Target: DNA-binding transcriptional regulator, AcrR family, from Eubacterium. Its sequence: MAKETHTKILTICKAITSADGLAAIEIRRVASECGIAVGTVYRYFPSKTALLMATVESIWGDIGEDVLSCTQQQNSFIAAVECLYTIIKKSSERYPGFYTGHSQVILPKQRTEGRQAMAVCFQLMKADLSQSLKNDRTIDPSIFNAAFAPDDLVDFTFNHILSALTTGSDCRFLCELLRRSLH
Starting binder, a 68-residue minibinder: SIEEQLEEVARNGSPEERRKALKILYRMRRMSDSGGSRFSPEEKEEIRELMREVIRLLFRYIFRRRRR

This is the structural model for those sequences.
Amino acid sequence: MAKETHTKILTICKAITSADGLAAIEIRRVASECGIAVGTVYRYFPSKTALLMATVESIWGDIGEDVLSCTQQQNSFIAAVECLYTIIKKSSERYPGFYTGHSQVILPKQRTEGRQAMAVCFQLMKADLSQSLKNDRTIDPSIFNAAFAPDDLVDFTFNHILSALTTGSDCRFLCELLRRSLH
Amino acid sequence: SIEEQLEEVARNGSPEERRKALKILYRMRRMSDSGGSRFSPEEKEEIRELMREVIRLLFRYIFRRRRR
Repeated sequence: MAKETHTKILTICKAITSADGLAAIEIRRVASECGIAVGTVYRYFPSKTALLMATVESIWGDIGEDVLSCTQQQNSFIAAVECLYTIIKKSSERYPGFYTGHSQVILPKQRTEGRQAMAVCFQLMKADLSQSLKNDRTIDPSIFNAAFAPDDLVDFTFNHILSALTTGSDCRFLCELLRRSLH
Repeated sequence: SIEEQLEEVARNGSPEERRKALKILYRMRRMSDSGGSRFSPEEKEEIRELMREVIRLLFRYIFRRRRR
């Protein structure tokens, strides 16, 4: 009952964010679209700021779930990279501004906290890529050394995915470079 | 790193936050120790649940610290 209402409120907030942006979230609108009293929304989220932060958390949780669900089905690092690129691209289209510096503008009074929260999610994505790299049996681990370290490769790969998103590029060159470098 | 951030919460968080951080750290380390290169479907689901718990704990810690 209580968990069901909490989930419903966040589901509506995510839909509003996707359609109209995070700034379009208002307590009365959320209550109306959920079919509940304004007081009920306040019982779960005592302020608009609390609701916005919970919505951002829920969106990142969904993105992380989608990434893991895709990468956990893959046996190769390059396939995991393609998963990550696909999910990041789809989520950036669904939630404009989430991956760019403009995402901090959505939460103007919590810019530092928003940046830190995004960094947590980026670190989780990199940890997943690192695990995918470790699990790829086609890669000879002896190719790695102080000048070519697994963590540096993951950082390079992740940063390139973000760059490709910004420029509207795909990840085909990145994947070919990785294939040639790892095999 | 995520582990370093969880360790900070374990040192500096509220009593509840500290307990959650230590529990998550224990589970992460146990999964690393027991896991070979492949996880079972149940372990994969557990990893996804753990990721959600990490996000919830660290986001709560980040935004709570900003309040005066």

Everything below is computational: the structures are modelled, and each verdict rests on a structure prediction model's interface score, not on a laboratory assay.

## Variant 1: V54->I + R66->A

Both positions lie on the binder's helix 3, with 66 near its C-terminal end. What happens when V54 gains a little bulk and R66 loses its long charged side chain?

Result: the pair is predicted to be beneficial, and both substitutions carry forward into the running best. I54 keeps V54's contact with the target's L124. R66 forms a salt bridge with the target's E113, while A66 only rests against that residue. The gain may mean that a small, uncharged side chain suits this spot better than a charged one, but the two substitutions are not separated.

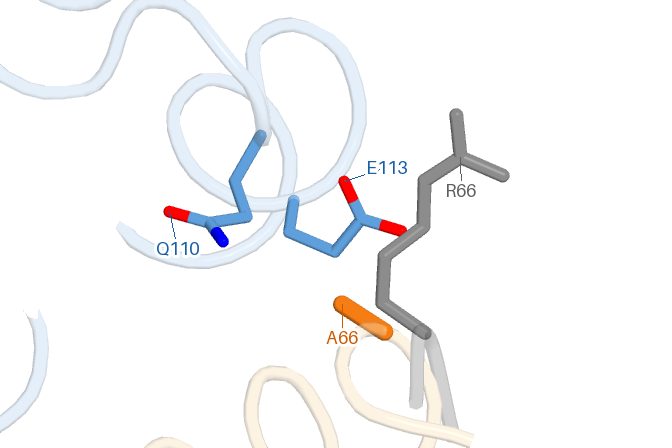
Close-up of R66->A near the target's Q110 and E113, with the old side chain gray, the new one orange and the target's residues blue. Dashes in these pictures mark polar contacts in a single prediction; the discussion ignores those that don't recur across predictions.

## Variant 2: S40->T + I47->K + R56->K

S40 is in the loop before helix 3; I47 and R56 are on that helix. Can the interface accept a lysine in place of each of the last two?

Result: predicted affinity is essentially unchanged, so the running best stays as it is. I47 sits against the target's L68, but K47 makes only faint contact there. K56 still touches E57 without the salt bridge R56 makes. Position 40 has no steady contact either way. Nearby, F39 loses its contact with Q131, while S37 gains a hydrogen bond to R137. These small losses and gains may roughly cancel.

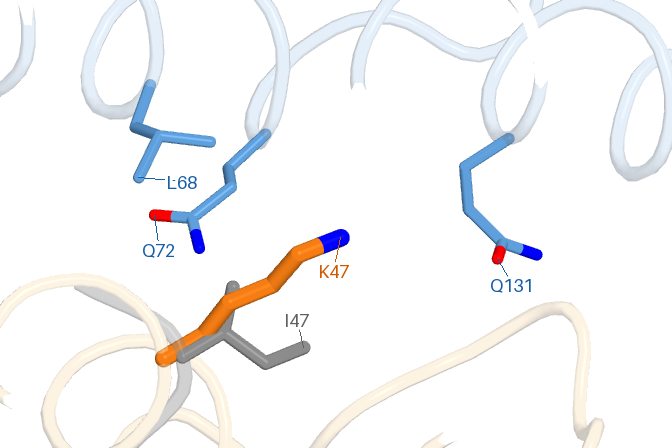
Close-up of I47->K with the target's L68, Q72 and Q131.

## Variant 3: I2->V + F39->N + R48->K

This variant trims I2 on helix 1, swaps the loop's F39 for a polar residue and exchanges one positive side chain for another at 48. Does the interface notice?

Result: the combination is computed to be neutral, and nothing carries forward. V2 keeps its contacts with the target's Q123 and L124, loses V120 and gains a backbone hydrogen bond to Q123. N39 no longer touches Q131. K48 gives up R48's salt bridge with E65 and its hydrogen bond to Q72, but stays against E65 and L68 and bonds to S69. Keeping a positive charge beside E65 may help position 48 absorb the change.

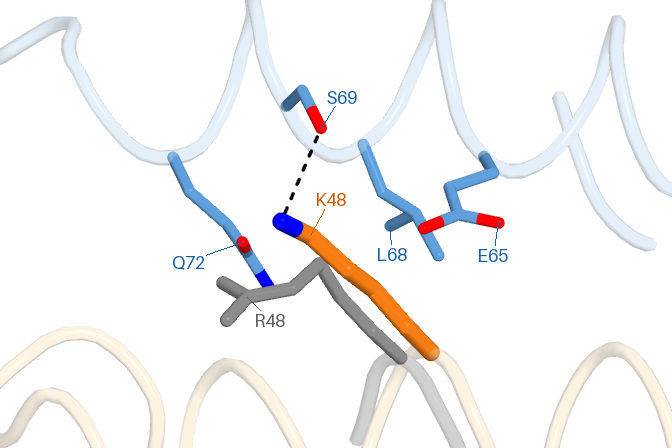
Close-up of R48->K with the target's E65, L68, S69 and Q72.

## Variant 4: I55->V + R56->K + F63->M

All three positions are on helix 3. Are these fairly conservative swaps interchangeable with the originals?

Result: predicted binding is greatly reduced, and the model no longer places the binder with confidence. In the running best, I55 touches the target's L124, R56 pairs with E57, and F63 reaches M53, Q110, E113 and A117. R56->K also appears in the neutral variant 2, so it is unlikely to explain the fall alone. Methionine's lack of an aromatic ring may matter at 63, but I55->V could contribute too.

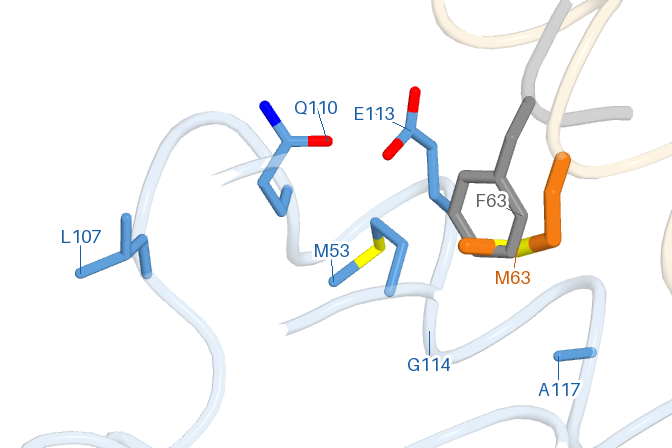
Close-up of F63->M with the target's M53, L107, Q110, E113, G114 and A117.

## Variant 5: R48->S + L58->G + F63->E

Here three helix 3 side chains change character: a charge is removed, a nonpolar side chain disappears and an aromatic one becomes acidic. What does that do?

Result: the variant is predicted to be strongly deleterious, with no reliable placement on the target. The running best uses R48 to pair with E65 and contact L68 and Q72, L58 to cover V120, and F63 to fill the space around M53, Q110, E113 and A117. One likely problem is that E63 would put a negative charge near the target's own E113. The other two substitutions may also share the blame.

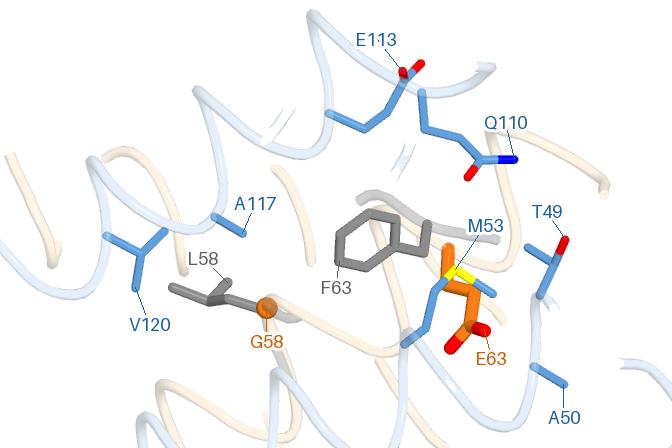
Close-up of F63->E and L58->G, laid onto the earlier design's pose, with the target's T49, A50, M53, Q110, E113, A117 and V120.

## Variant 6: R38->L + R48->W + F59->Y

R38 is in the loop; R48 and F59 are on helix 3. Can the site take a nonpolar loop residue, a tryptophan and a tyrosine together?

Result: predicted affinity falls sharply, and the binding pose becomes uncertain. In the running best, R38 lies near the like-charged R137, R48 pairs with E65, and F59 nestles among V56, E57, W60, A117, V120 and C121. Tyrosine keeps the ring but adds a polar hydroxyl, which may be unwelcome in these largely nonpolar surroundings. The trial cannot say how much each substitution costs.

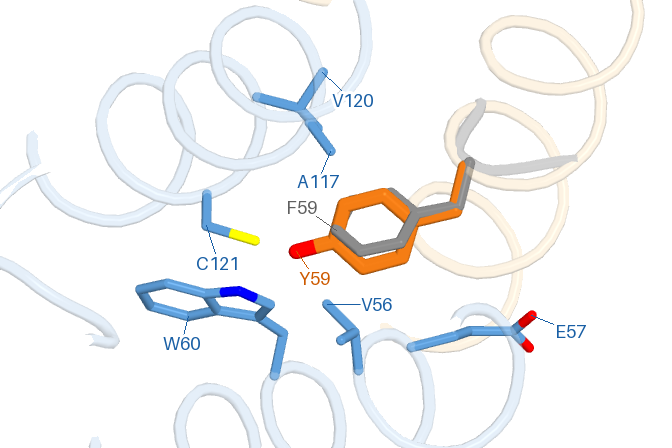
Close-up of F59->Y, laid onto the earlier design's pose, with the target's V56, E57, W60, A117, V120 and C121.

## Variant 7: L6->V + G35->E

L6 is on helix 1 and G35 is in the loop. Do substitutions at positions without steady target contacts matter?

Result: the variant is predicted to be neutral, and the running best is kept. Neither V6 nor E35 gains a steady contact. Elsewhere, the model drops F39's contact with the target's Q131, I47's with L68 and F63's with Q110, while R48 picks up S69. The absence of direct contacts at the two changed positions fits the flat result.

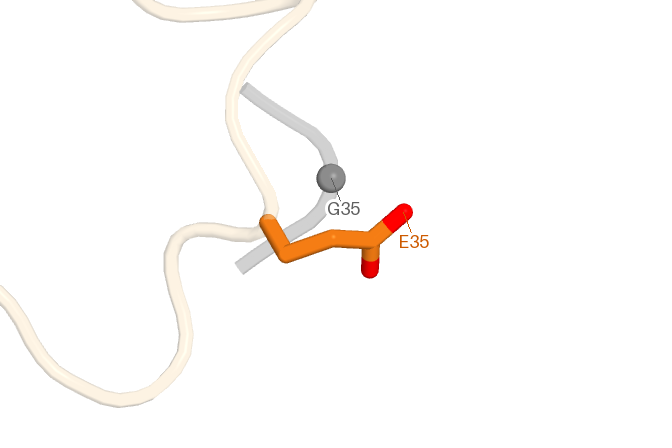
Close-up of G35->E, where no target residue is close enough to be drawn.

## Variant 8: Q5->L + K44->T + I62->S

This variant makes Q5 on helix 1 nonpolar, and shortens K44 and I62 on helix 3 to small polar residues. Does the binder still hold its place?

Result: the trio is computed to be highly unfavorable, and the model loses its confident pose. The running best has Q5 hydrogen-bonded to the target's Q123, K44 bonded to Q72 through both backbone and side chain, and I62 against E113 and Q116. Serine offers much less nonpolar surface than isoleucine, a plausible part of the loss, although any of the three could be involved.

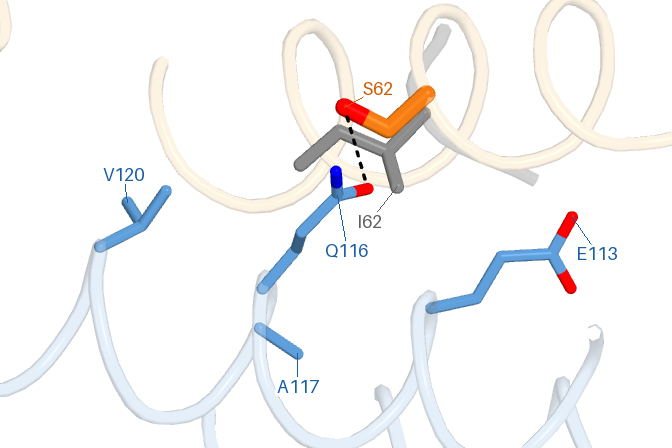
Close-up of I62->S with the target's E113, Q116, A117 and V120.

## Variant 9: K44->T + A66->R + R67->K

K44 is near the start of helix 3, while 66 and 67 are near its end. What if arginine returns at 66 alongside two other changes?

Result: predicted binding is reduced, though the binder is still placed on the target. T44 barely meets the target's Q72, so K44's hydrogen bonds go. R66 does not recover a steady contact with E113, and K67 loses R67's contact with M53. R48 also loses its salt bridge with E65. Threonine's shorter side chain may explain the weaker hold at 44, but the overall decline belongs to the set.

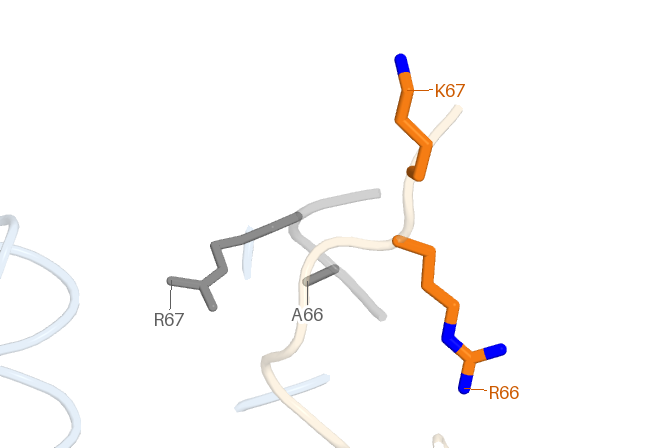
Close-up of A66->R and R67->K, with the old binder laid onto the new pose and no target residue close enough to be drawn.

## Variant 10: R56->T + R60->L + F63->A

Two helix 3 arginines lose their charge here, and F63 shrinks to alanine. How much of this can the interface spare?

Result: predicted affinity is far lower, and no trustworthy pose remains. R56 pairs with the target's E57 in the running best, R60 has no steady contact, and F63 touches M53, Q110, E113 and A117. Alanine removes most of the phenylalanine's bulk, which probably leaves that region poorly filled. Because the substitutions arrive together, this remains an inference.

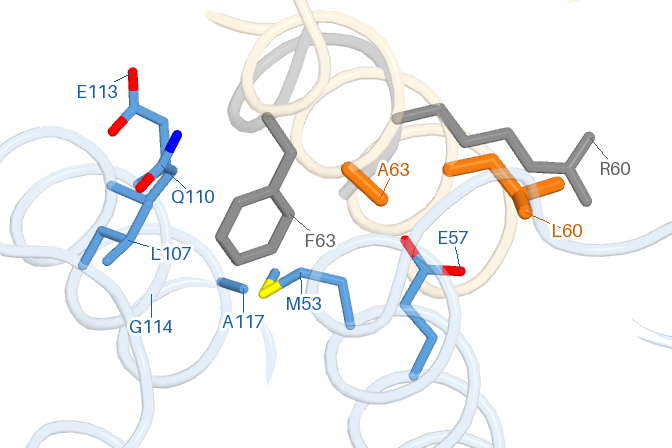
Close-up of F63->A and R60->L with the target's M53, E57, L107, Q110, E113, G114 and A117.

## Variant 11: R38->E + I54->Q

Loop residue R38 reverses its charge, and I54 on helix 3 becomes polar. Does the exchange pay?

Result: the pair is predicted to be severely deleterious, with the binder's placement no longer dependable. R38 sits near the target's like-charged R137, so a negative residue might look attractive there. I54, however, contacts L124, and polar glutamine is a poorer match for that nonpolar leucine. That may be the larger problem, but the pair does not prove it.

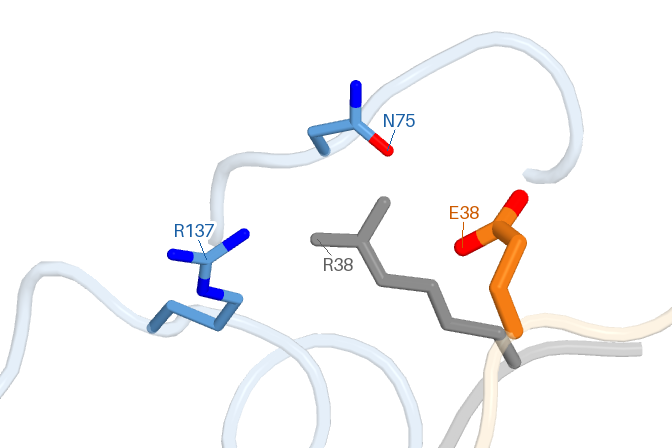
Close-up of R38->E, laid onto the earlier design's pose, with the target's N75 and R137.

## Variant 12: F39->H + R56->Q

What happens when the loop's F39 becomes histidine and R56 on helix 3 gives up its charge?

Result: predicted binding is unchanged, and the running best stands. H39 loses the contact F39 makes with the target's Q131. Q56 still lies against E57, but without a salt bridge, and F63 no longer touches Q110. The salt bridge at 56 seems to add little, perhaps because the remaining contact is enough.

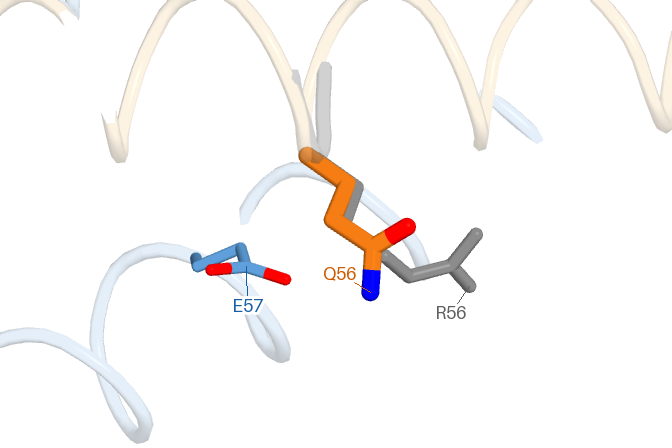
Close-up of R56->Q with the target's E57.

## Variant 13: I2->R + M51->L + I55->V

I2 on helix 1 becomes charged, while M51 and I55 on helix 3 are exchanged for other nonpolar residues. Can the interface adjust?

Result: the variant is computed to be very unfavorable, and its pose is not confident. In the running best, I2 meets the target's V120, Q123 and L124, M51 lies against G64 and L68, and I55 touches L124. A charged arginine is a poor match for V120 and L124, which may account for part of the drop. The gentler changes cannot be cleared, especially as I55->V also occurs in variant 4.

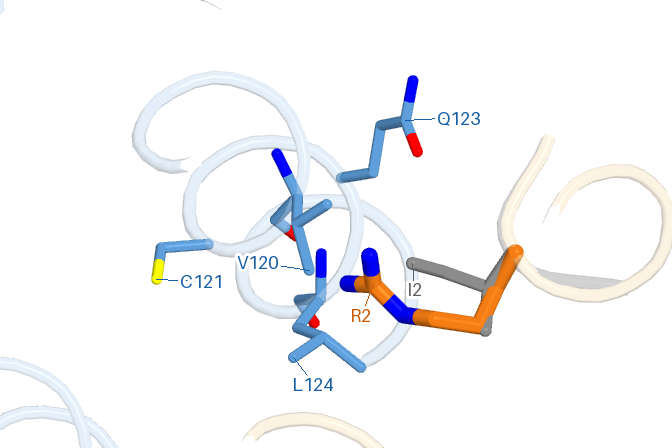
Close-up of I2->R, laid onto the earlier design's pose, with the target's V120, C121, Q123 and L124.

## Variant 14: Q5->R + R38->I + K44->R

This variant places arginine at 5 on helix 1 and at 44 on helix 3, and removes the loop's charge at 38. Does the balance shift?

Result: predicted affinity stays about the same, so no substitution is adopted. R5 keeps the hydrogen bond to the target's Q123 and adds contact with V120. I38 only grazes R137. R44 preserves all of K44's interactions with Q72, including both hydrogen bonds. Arginine and lysine are both long and positively charged, which likely makes the swap at 44 easy to absorb.

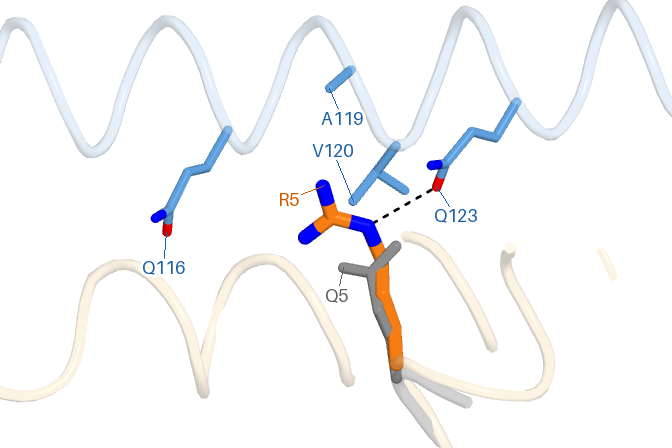
Close-up of Q5->R with the target's Q116, A119, V120 and Q123.

## Variant 15: F63->P + R67->Q

Both positions are on the last stretch of helix 3. What does proline do there, next to a new glutamine at 67?

Result: predicted binding is drastically reduced, and the model cannot settle on a pose. F63 contacts the target's M53, Q110, E113 and A117 in the running best, and R67 also touches M53. Proline fits poorly inside a helix and lacks the aromatic ring, so it is the likelier culprit, though R67->Q is not tested alone.

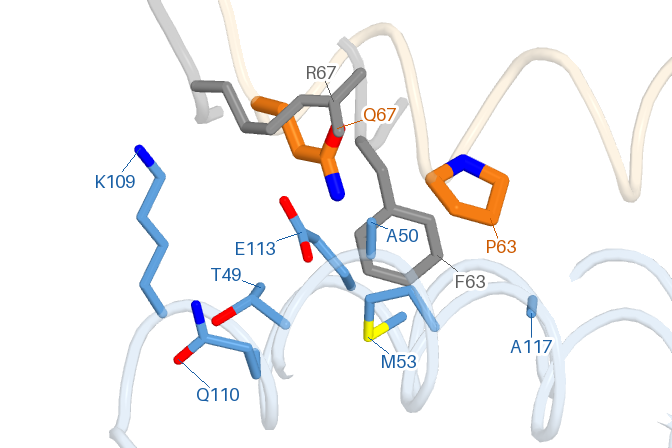
Close-up of F63->P and R67->Q with the target's T49, A50, M53, K109, Q110, E113 and A117.

## Variant 16: R38->Q + I62->V

One loop charge disappears, and one helix 3 isoleucine becomes a slightly smaller valine. Is that a minor adjustment?

Result: it is predicted to be strongly deleterious, again without a confident placement. R38 lies near the target's like-charged R137, and I62 rests against E113 and Q116. Neither contact readily explains so large a fall from such modest changes, and the trial does not reveal which substitution matters more.

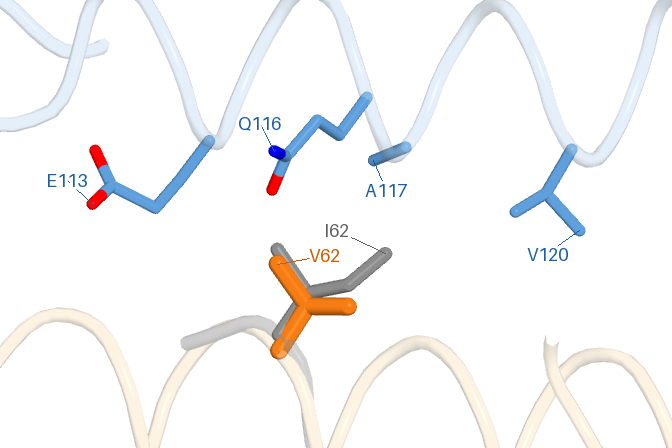
Close-up of I62->V, laid onto the earlier design's pose, with the target's E113, Q116, A117 and V120.

## Variant 17: E17->Q + R56->K + R67->L

E17 is on helix 2, away from steady target contact; R56 and R67 are on helix 3. What follows from removing two charges and shortening an arginine to lysine?

Result: predicted affinity rises, and all three substitutions enter the running best. Q17 makes no steady contact, and K56 barely meets the target's E57. L67, by contrast, touches T49, A50 and M53, where R67 reaches only M53. Leucine's nonpolar side chain plausibly suits A50 and M53 better than a charged one, though the gain belongs formally to the trio.

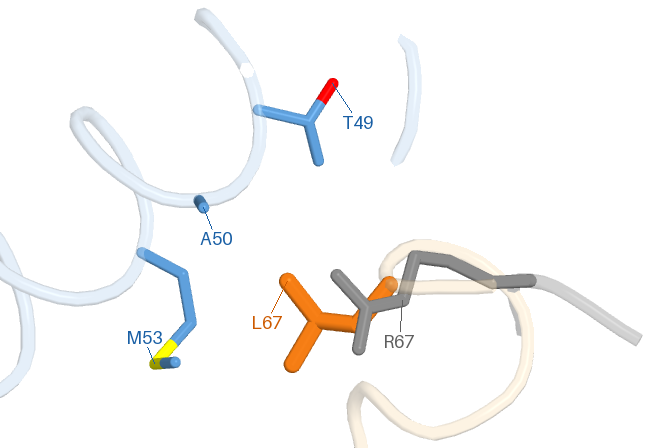
Close-up of R67->L, with the old binder laid onto the new pose, and the target's T49, A50 and M53.

## The final design and what this target wants

The last running best is the overall best, and it is predicted to bind better than the start. It carries V54->I, R66->A, E17->Q, R56->K and R67->L. Final sequence: SIEEQLEEVARNGSPEQRRKALKILYRMRRMSDSGGSRFSPEEKEEIRELMREIIKLLFRYIFRRALR

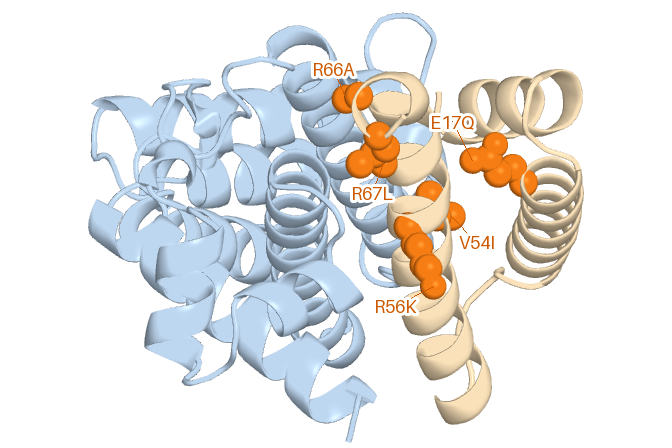
The whole final complex, with the target pale blue, the binder pale orange and the side chains that differ from the start shown as orange spheres.

The predictions favor a binder whose helix 3 presents a nonpolar face to the target. F59 and F63 supply its aromatic core, among target residues such as M53, W60, A117 and V120. Every variant that replaces F63 fares far worse, whether with methionine, glutamate, alanine or proline, but always in company, so keeping phenylalanine is a strong hint rather than proof. I54, I55, L58 and I62 add nonpolar contacts, and it seems prudent to avoid polar replacements there. Even valine at 55 or 62 appears only in failing combinations.

Toward the end of the helix, the favored pattern is small at 66 and nonpolar at 67, where leucine meets T49, A50 and M53. Near its start, a long, positive side chain suits 44, beside Q72, and 48, beside E65. Lysine and arginine both appear in neutral or better designs at each. On helix 1, position 2 accepts isoleucine or valine, while arginine there falls within a failing set.

Other positions look more forgiving. F39 can lose its contact with Q131, and R56 its salt bridge with E57, without a predicted penalty in some combinations. The broad advice is to protect the nonpolar core first, keep positive charge where it meets E65 and Q72, and not assume that every extra salt bridge improves predicted binding.